Fitting a nanobody to a YceI-like protein

The site on this lipid/polyisoprenoid-binding YceI-like domain-containing protein posed a mixed chemical problem. Loops rich in methionine and tryptophan lay beside a helical stretch bearing lysine, arginine and histidine, so a binder had to cover greasy, flexible side chains while accommodating polar ones. All structures and effects on binding described here were computed, not measured.

Target sequence: MTVAVETGLWQLDPAATTVALKHKTMWGLVTVKGAFTGVAGQGEVRPDGSAVGTVTLDATSLDTKSAKRDEHLRGADFFDADNHPELTFAVRGAELRGADAVHVDGQLTVRGISRPQPVTARLAGSDASSVTLEAEFTVDREQFGMGWNQLGMMRGLTTVTATLRFTRRDA

Starting nanobody: QLQLVESGGGLVQAGGSLRLSCTASGSALVMGWFRQGPGKEREFVASIATADGGTYYVDSVKGRFTISRDNAKNTLYLQMNSLKSEDTAVYYCAAMDLDGMKVKTHWGKGTRVTVSS

The predicted pose of the binder on its target:
């Protein structure tokens, strides 16, 4: 088995990174889509092949292309961004499975509440100085205290789609 | 304010069919069906947009249930085919309107569906 990512320190490239979400509303008839424009992160690949890292999202940077909706989403019923300005995904470990599947053992923190969040990412590309990972996973917003009007709104999972580009800091 | 009255529930054997009806006293932006099984929370089943007839279904009923609406009669239907024991529930007609960004939901009283093996 060949290690596809070199050891060292890796930093997220915000210009080449997207973190998007979508959630069904109107009892499934409408999908709200948005993206976080404030992203940051770093990671380390250790000599033994293990990996740790953190991706941070600015809760106020979510852009759903509706200013009124974005104001609601920043409020206490949703992200409560004044009190919880960051969403964080902390990588506890990662394991390459097969040619390009990376099983990530992570912890997602939203609204100050942390939950285990395993993710399988695809290694979409790598070279000596850059790595691109793609992932899609679902999140139940109720696990993070987002219980605004559940009977009047579509219950269910939010889909997160991410493309993460890291560049090597010590290359 | 908006009145919703369901009918058509009953006892049916697994593999059978039922058609539920819901008569509404007026119109709403979206109409739909929810259900509550024994010991479970109320869950979404299907919805239909009043203006263009677009529909959405929970995965567990896709291909088996069909939601439809008769605009002239303000009547919502749920055709349920290939029924399974897990479909046993009280079925609720529901309607949604918006007031700005706020959602207002109207509920019927429910009609019971029992699927026996």
């Amino acid at each position: 088995m060949t290690v596809a990512v070199e050891t060292g320190l890796w930093q997220l490239d915000p210009a080449a990174t997207t973190v998007a979400l979508k959630h069904k509303t109107m009892w499934g008839l409408v999908t709200v889509k948005g993206a976080f424009t404030g992203v940051a992160g770093q990671g380390e690949v250790r000599p033994d092949g293990s990996a740790v890292g953190t991706v941070t999202l600015d809760a106020t940077s979510l852009d759903t292309k509706s200013a009124k909706r974005d104001e609601h989403l920043r409020g206490a019923d949703f992200f409560d961004a004044d009190n919880h300005p960051e969403l964080t995904f902390a990588v506890r470990g990662a394991e390459l499975r097969g040619a390009d599947a990376v099983h990530v053992d992570g912890q997602l923190t939203v609204r100050g509440i942390s939950r285990p969040q395993p993710v399988t990412a695809r290694l979409a590309g790598s070279d000596a100085s850059s790595v691109t990972l793609e992932a899609e996973f679902t999140v139940d917003r109720e696990q993070f205290g987002m219980g605004w009007n559940q009977l009047g709104m579509m219950r269910g999972l939010t889909t997160v789609t991410a493309t993460l580009r890291f560049t090597r800091r010590d290359a | 304010q908006l009145q919703l009255v369901e009918s058509g529930g009953g006892l049916v054997q697994a593999g059978g069919s039922l058609r539920l009806s819901c008569t509404a006293s007026g119109s709403a932006l979206v109409m739909g069906w929810f259900r509550q099984g024994p010991g479970k929370e109320r869950e979404f089943v299907a919805s239909i947009a009043t203006a263009d007839g677009g529909t959405y279904y929970v995965d567990s009923v896709k291909g088996r249930f069909t939601i439809s609406r008769d605009n002239a009669k303000n009547t919502l239907y749920l055709q349920m085919n290939s029924l399974k024991s897990e479909d046993t529930a009280v079925y609720y007609c529901a309607a949604m309107d918006l007031d700005g960004m706020k959602v207002k939901t109207h509920w019927g009283k429910g009609t019971r569906v029992t699927v026996s093996s």

Numbering is sequential along each chain and follows no antibody scheme. Every mutation was made in the binder, starting from the baseline, meaning the best design so far.

Round 1 introduced S47V/V103Y. Framework residue S47 had hydrogen-bonded to the backbone of target W27 and rested against target W27 and L29, while V103, in the CDR3 loop, had only grazed target N149 and G152. The pair ranked worse and was dropped. V47 kept the packing but had no hydroxyl for the hydrogen bond. The pose shifted, and Y103 lay against target Q150, L151 and M153, with a backbone hydrogen bond to Q150. Either mutation could have caused the decline.

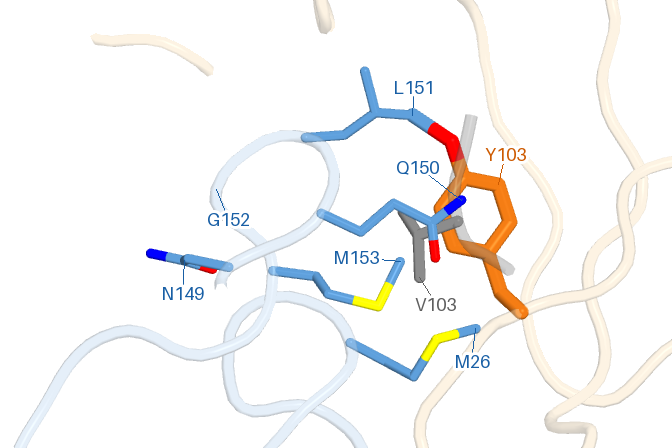
V103Y near target Q150, L151 and M153, with the old side chain in gray, the new one in orange and target residues in blue. The close-ups each come from a single predicted structure, whose polar contacts are dashed; some don't hold up in repeat predictions, and the text doesn't count them.

Round 2 tried M96A at the base of CDR3, where the methionine had leaned on target M26 and W27. The calculation disfavored it, and the starting design remained the baseline. The variant could not be placed reliably on the target. Alanine was probably too short to replace the nonpolar surface that methionine had offered.

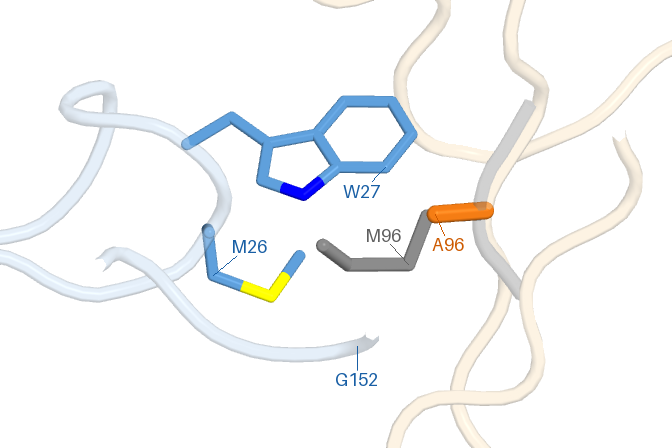
M96A laid onto the earlier design's pose, beside target M26 and W27.

In round 3, T105I replaced a threonine near the end of CDR3 that had touched target W27. Predicted affinity was far higher, and this became the baseline. I105 itself only skimmed target L151 and M153, but the pose shifted. Binder L29 gained contact with target V30, binder V30 with target M26, and binder A49 with target L29, while the losses included the hydrogen bond from binder S47. Swapping a hydroxyl for an ethyl group seemed to help by reseating the nanobody, since the new side chain made so little direct contact.

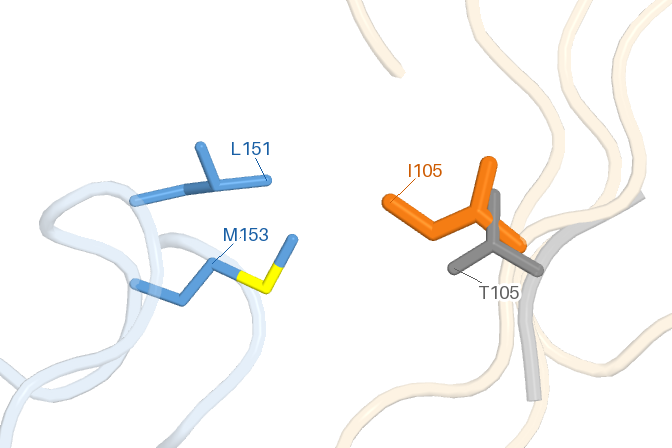
T105I near target L151 and M153, with the old binder laid onto the new pose.

Round 4 combined S47M/D97L. S47 had packed against target W27, and D97 in CDR3 had lightly brushed target M26. This variant was predicted to bind more weakly and was set aside. M47 still met W27, L97 found no consistent partner, and binder M101 picked up target V32. The added hydrophobic bulk apparently found little new surface to cover, though the two effects could not be separated.

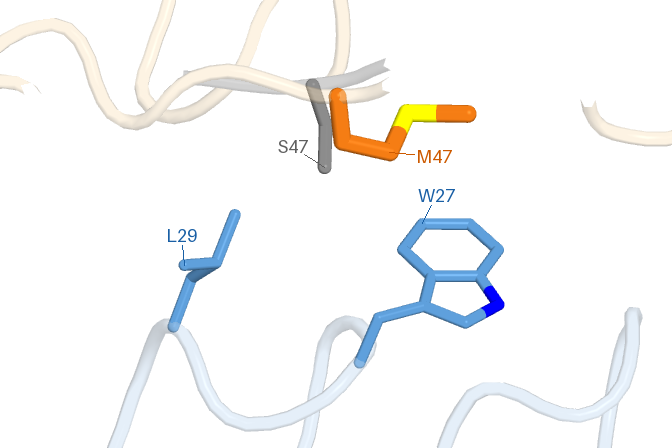
S47M beside target W27 and L29.

Round 5 made L29Q/D97N. Binder L29, in CDR1, had rested on target V30, and D97 had only its faint contact with target M26. The design ranked better, so both mutations joined T105I in the baseline. Q29 and N97 made only marginal contact with those same partners, while binder L98 gained packing against target V30. Neutral polar residues may have suited the edge of the interface and let CDR3 settle, but neither mutation was tested alone.

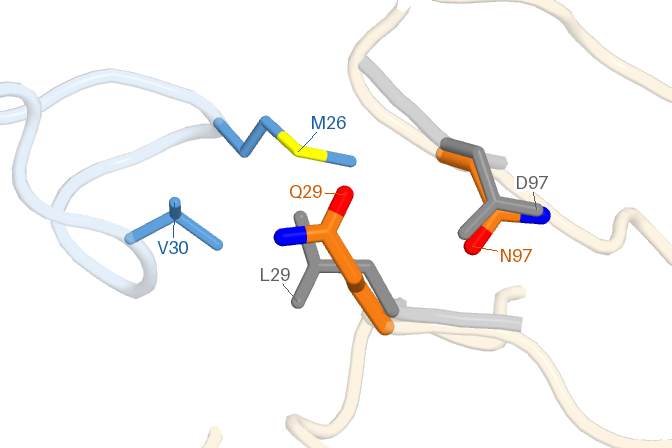
L29Q/D97N with target M26 and V30.

Round 6 changed the methionine lying against target W27, through M96Y. Predicted affinity fell sharply, and M96 stayed. The tyrosine reached target M26, W27 and M153, but binder L98 lost target V30. A rigid ring may have disturbed neighboring packing that the flexible methionine allowed, so touching more residues was no guarantee of a better fit.

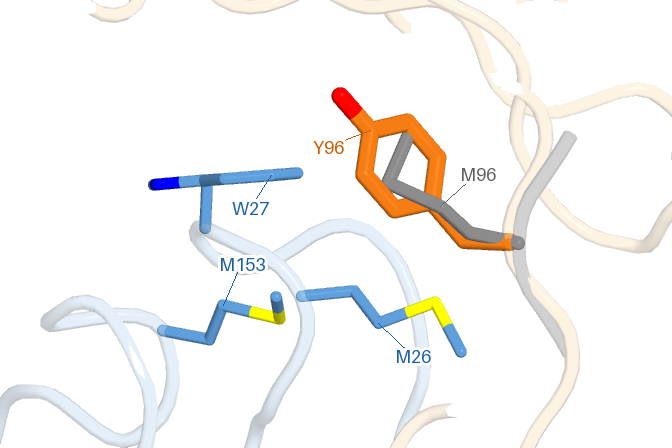
M96Y among target M26, W27 and M153.

Two glycines changed in round 7, with G54V/G100Q. G54 in CDR2 had been just within reach of target L29, and G100 in CDR3 had made a backbone hydrogen bond to target R69. The pair ranked far worse and was discarded. No dependable pose emerged, so contacts could not explain the result. Glycine permits backbone angles that strain other residues, and either loop might have needed that freedom.

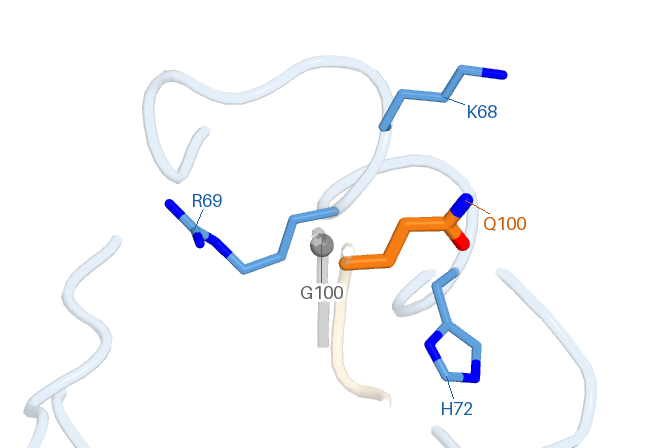
G100Q near target K68, R69 and H72.

Round 8 tested L98F, at a CDR3 leucine nestled against target T25, M26 and V30. It was strongly disfavored by the calculation, and leucine was kept. Phenylalanine had the same partners, and binder M101 gained a backbone hydrogen bond to target H72. However, binder G100 lost its bond to target R69, binder V30 lost target L29, and binder S47 lost target W27. The larger ring plausibly acted as a wedge, loosening the fit elsewhere.

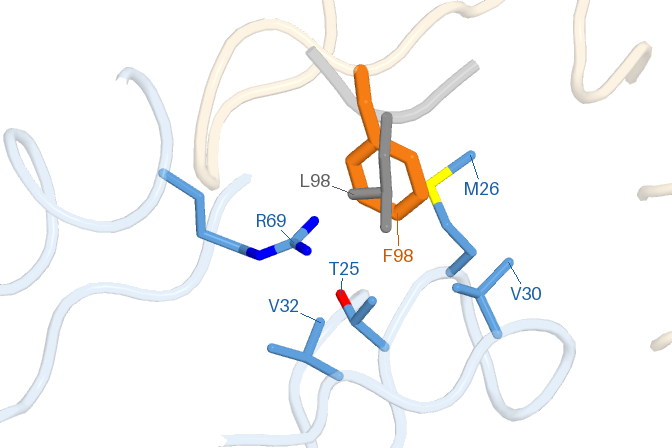
L98F with target T25, M26, V30 and R69.

Round 9 brought S47N/I48M, at adjacent framework positions. S47 had contacted target W27, while I48 had hardly reached target L29. Predicted affinity was lower, leaving the baseline as it was. N47 packed against target L29 instead of W27, and M48 stayed peripheral. Losing the tryptophan contact may have mattered, although an effect of M48 within the nanobody was also possible.

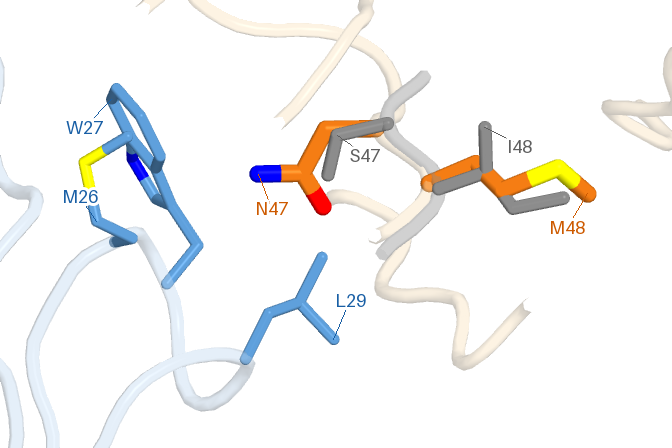
S47N/I48M beside target M26, W27 and L29.

In round 10, M96N/M101L replaced both CDR3 methionines. M96 had touched target W27, and M101 had sat in a pocket formed by target R69, H72, L73, F78, W148 and M154. The variant was predicted to bind far more weakly and was not kept. L101 retained all those partners, whereas N96 traded W27 for target M26, and binder S47 also lost W27. That suggested polar asparagine was a poor neighbor for the tryptophan, but branched leucine could also have fitted the pocket less well.

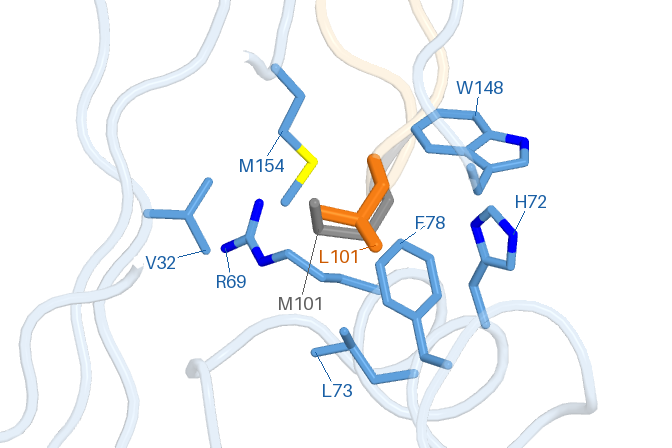
M101L among target R69, H72, L73, F78, W148 and M154.

Round 11 put V30K into CDR1, where the binder's valine had packed against target M26 and L29. It ranked far worse, and valine stayed. Lysine kept both partners, but despite some new contacts elsewhere, binder S47, L98 and G100 lost their links to target W27, T25 and R69, respectively. A long, charged side chain was probably costly to fit between nonpolar residues that could not replace its surrounding water.

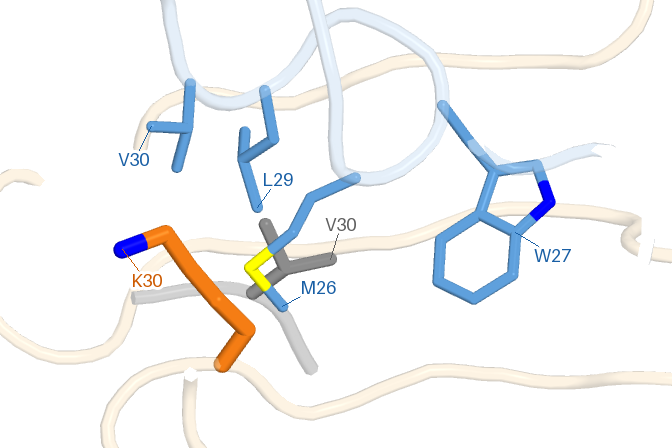
Binder V30K near target M26, W27 and L29.

Round 12 paired S47I/G100D. The serine had lain against target W27, and the glycine had made its backbone hydrogen bond to target R69. The calculation disfavored the pair, so neither was carried forward. I47 touched target W27 and L29, and D100 met target K68 and H72, but the R69 bond disappeared and no salt bridge from D100 replaced it. Binder M96 and L98 also lost packing. Any benefit of an acid near the basic helix was seemingly outweighed by a disturbed CDR3, which either mutation could have caused.

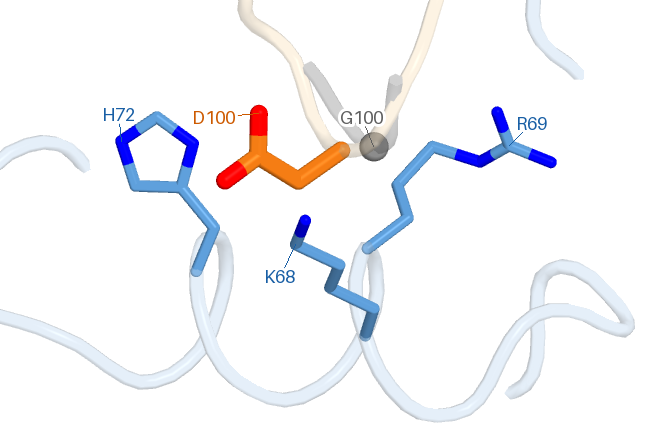
G100D beside target K68, R69 and H72.

Round 13 tried V103Y on its own. In this baseline, the valine had packed against target M26 and M153 and formed a backbone hydrogen bond to target Q150. Predicted affinity was far lower, and V103 was retained. Tyrosine preserved those contacts and added others, including a hydrogen bond to target T25. Meanwhile, binder L98 lost target M26 and V30, and binder G100 lost target R69. The ring appeared to win its contacts at the expense of the rest of the loop.

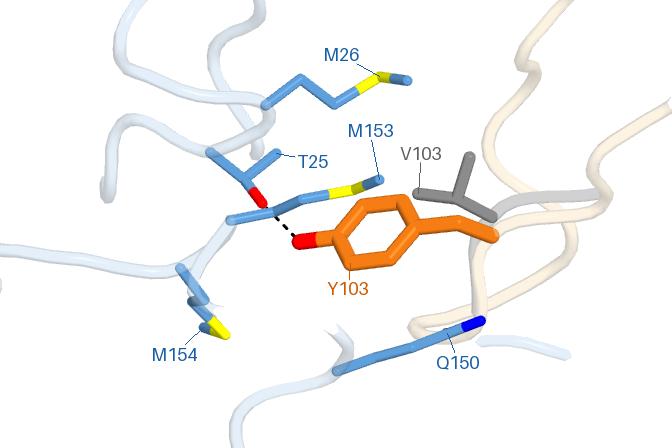
V103Y with target T25, M26, Q150 and M153.

Round 14 made G54S, at the CDR2 glycine that had grazed target L29. The ranking was essentially unchanged, and the baseline kept its glycine. Serine touched L29 just as lightly, and binder Y56 gained contact with target R155. This position seemed to tolerate a small side chain, which hinted that G100Q had been the problem in round 7, without clearing the bulkier G54V.

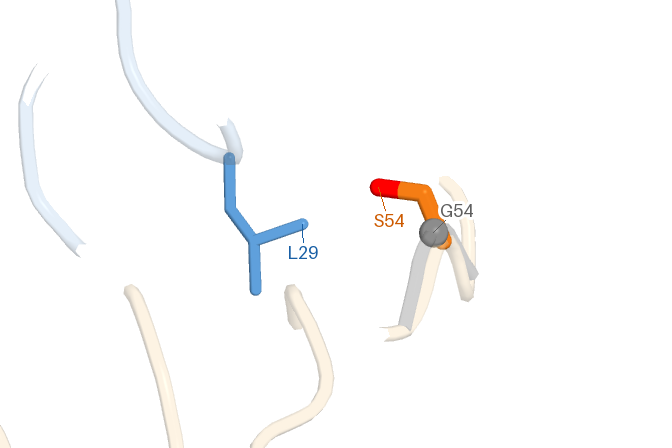
G54S near target L29.

Round 15 introduced D99E/G100P. D99 had packed against target K68 and formed a salt bridge with it, next to the backbone bond between G100 and target R69. The design was predicted to bind much more weakly and was dropped. Its placement on the target was too uncertain to assign contacts. Proline restricts the backbone and lacks an amide hydrogen, making it a likely cause, though the longer glutamate could also have misaligned the salt bridge.

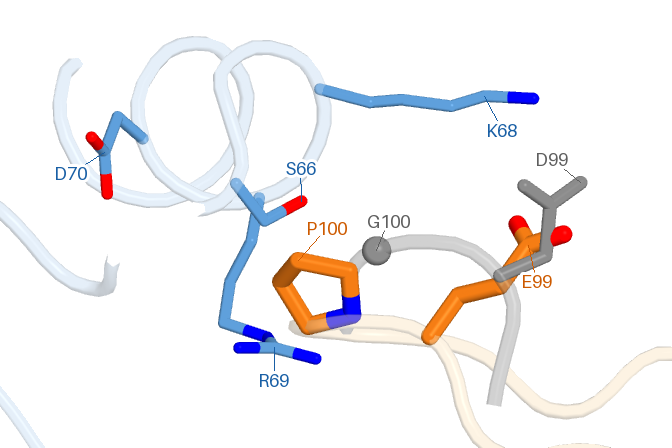
D99E/G100P laid onto the earlier design's pose, near target S66, K68, R69 and D70.

Round 16 applied M96F to the methionine adjoining target W27. It ranked worse, and the baseline held. Like tyrosine, phenylalanine contacted target M26, W27 and M153 while binder L98 lost target V30, although here binder V30 also gained target W27. The milder penalty suggested that tyrosine's hydroxyl had added a cost beyond that of the ring.

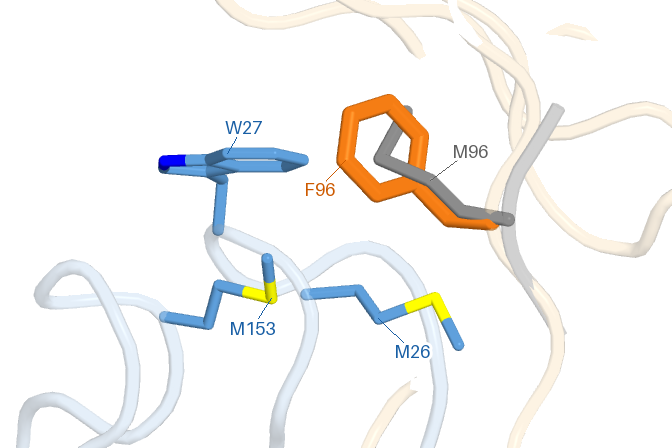
M96F among target M26, W27 and M153.

The best design overall was L29Q/D97N/T105I, the baseline reached in round 5. It ranked far better than the starting nanobody, and its interface was predicted with confidence.

Final sequence: QLQLVESGGGLVQAGGSLRLSCTASGSAQVMGWFRQGPGKEREFVASIATADGGTYYVDSVKGRFTISRDNAKNTLYLQMNSLKSEDTAVYYCAAMNLDGMKVKIHWGKGTRVTVSS

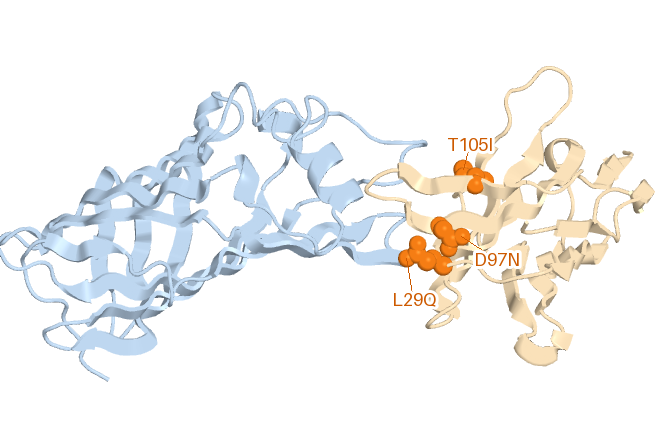
The whole final complex, with the target in pale blue, the binder in pale orange and the side chains that differ from the start as orange spheres.

The predictions favored a binder that surrounded target W27 with aromatic F34, F44 and Y56, small S47 and flexible M96. Beside these, the binder's aliphatic V30, A49 and L98 covered the patch around target M26 and L29. CDR3 carried the rest of the interface: acidic D99 paired with target K68, the G100 backbone bonded to target R69, and nonpolar M101 filled the pocket lined by target L73, F78, W148 and M154. Binder K102 lay against target H72 and W148, and compact V103 fitted against target M26 and M153. The gains came from the margins, with isoleucine at binder position 105 and neutral amides at 29 and 97 as a pair.

The calculation disfavored aromatic rings at binder positions 96, 98 and 103, alanine at 96 and lysine at 30. Every replacement of binder S47 or G100 also ranked worse, though always alongside another mutation. Overall, the predictions favored side chains sized to preserve L98 packing and the G100 hydrogen bond over larger ones that added contacts of their own.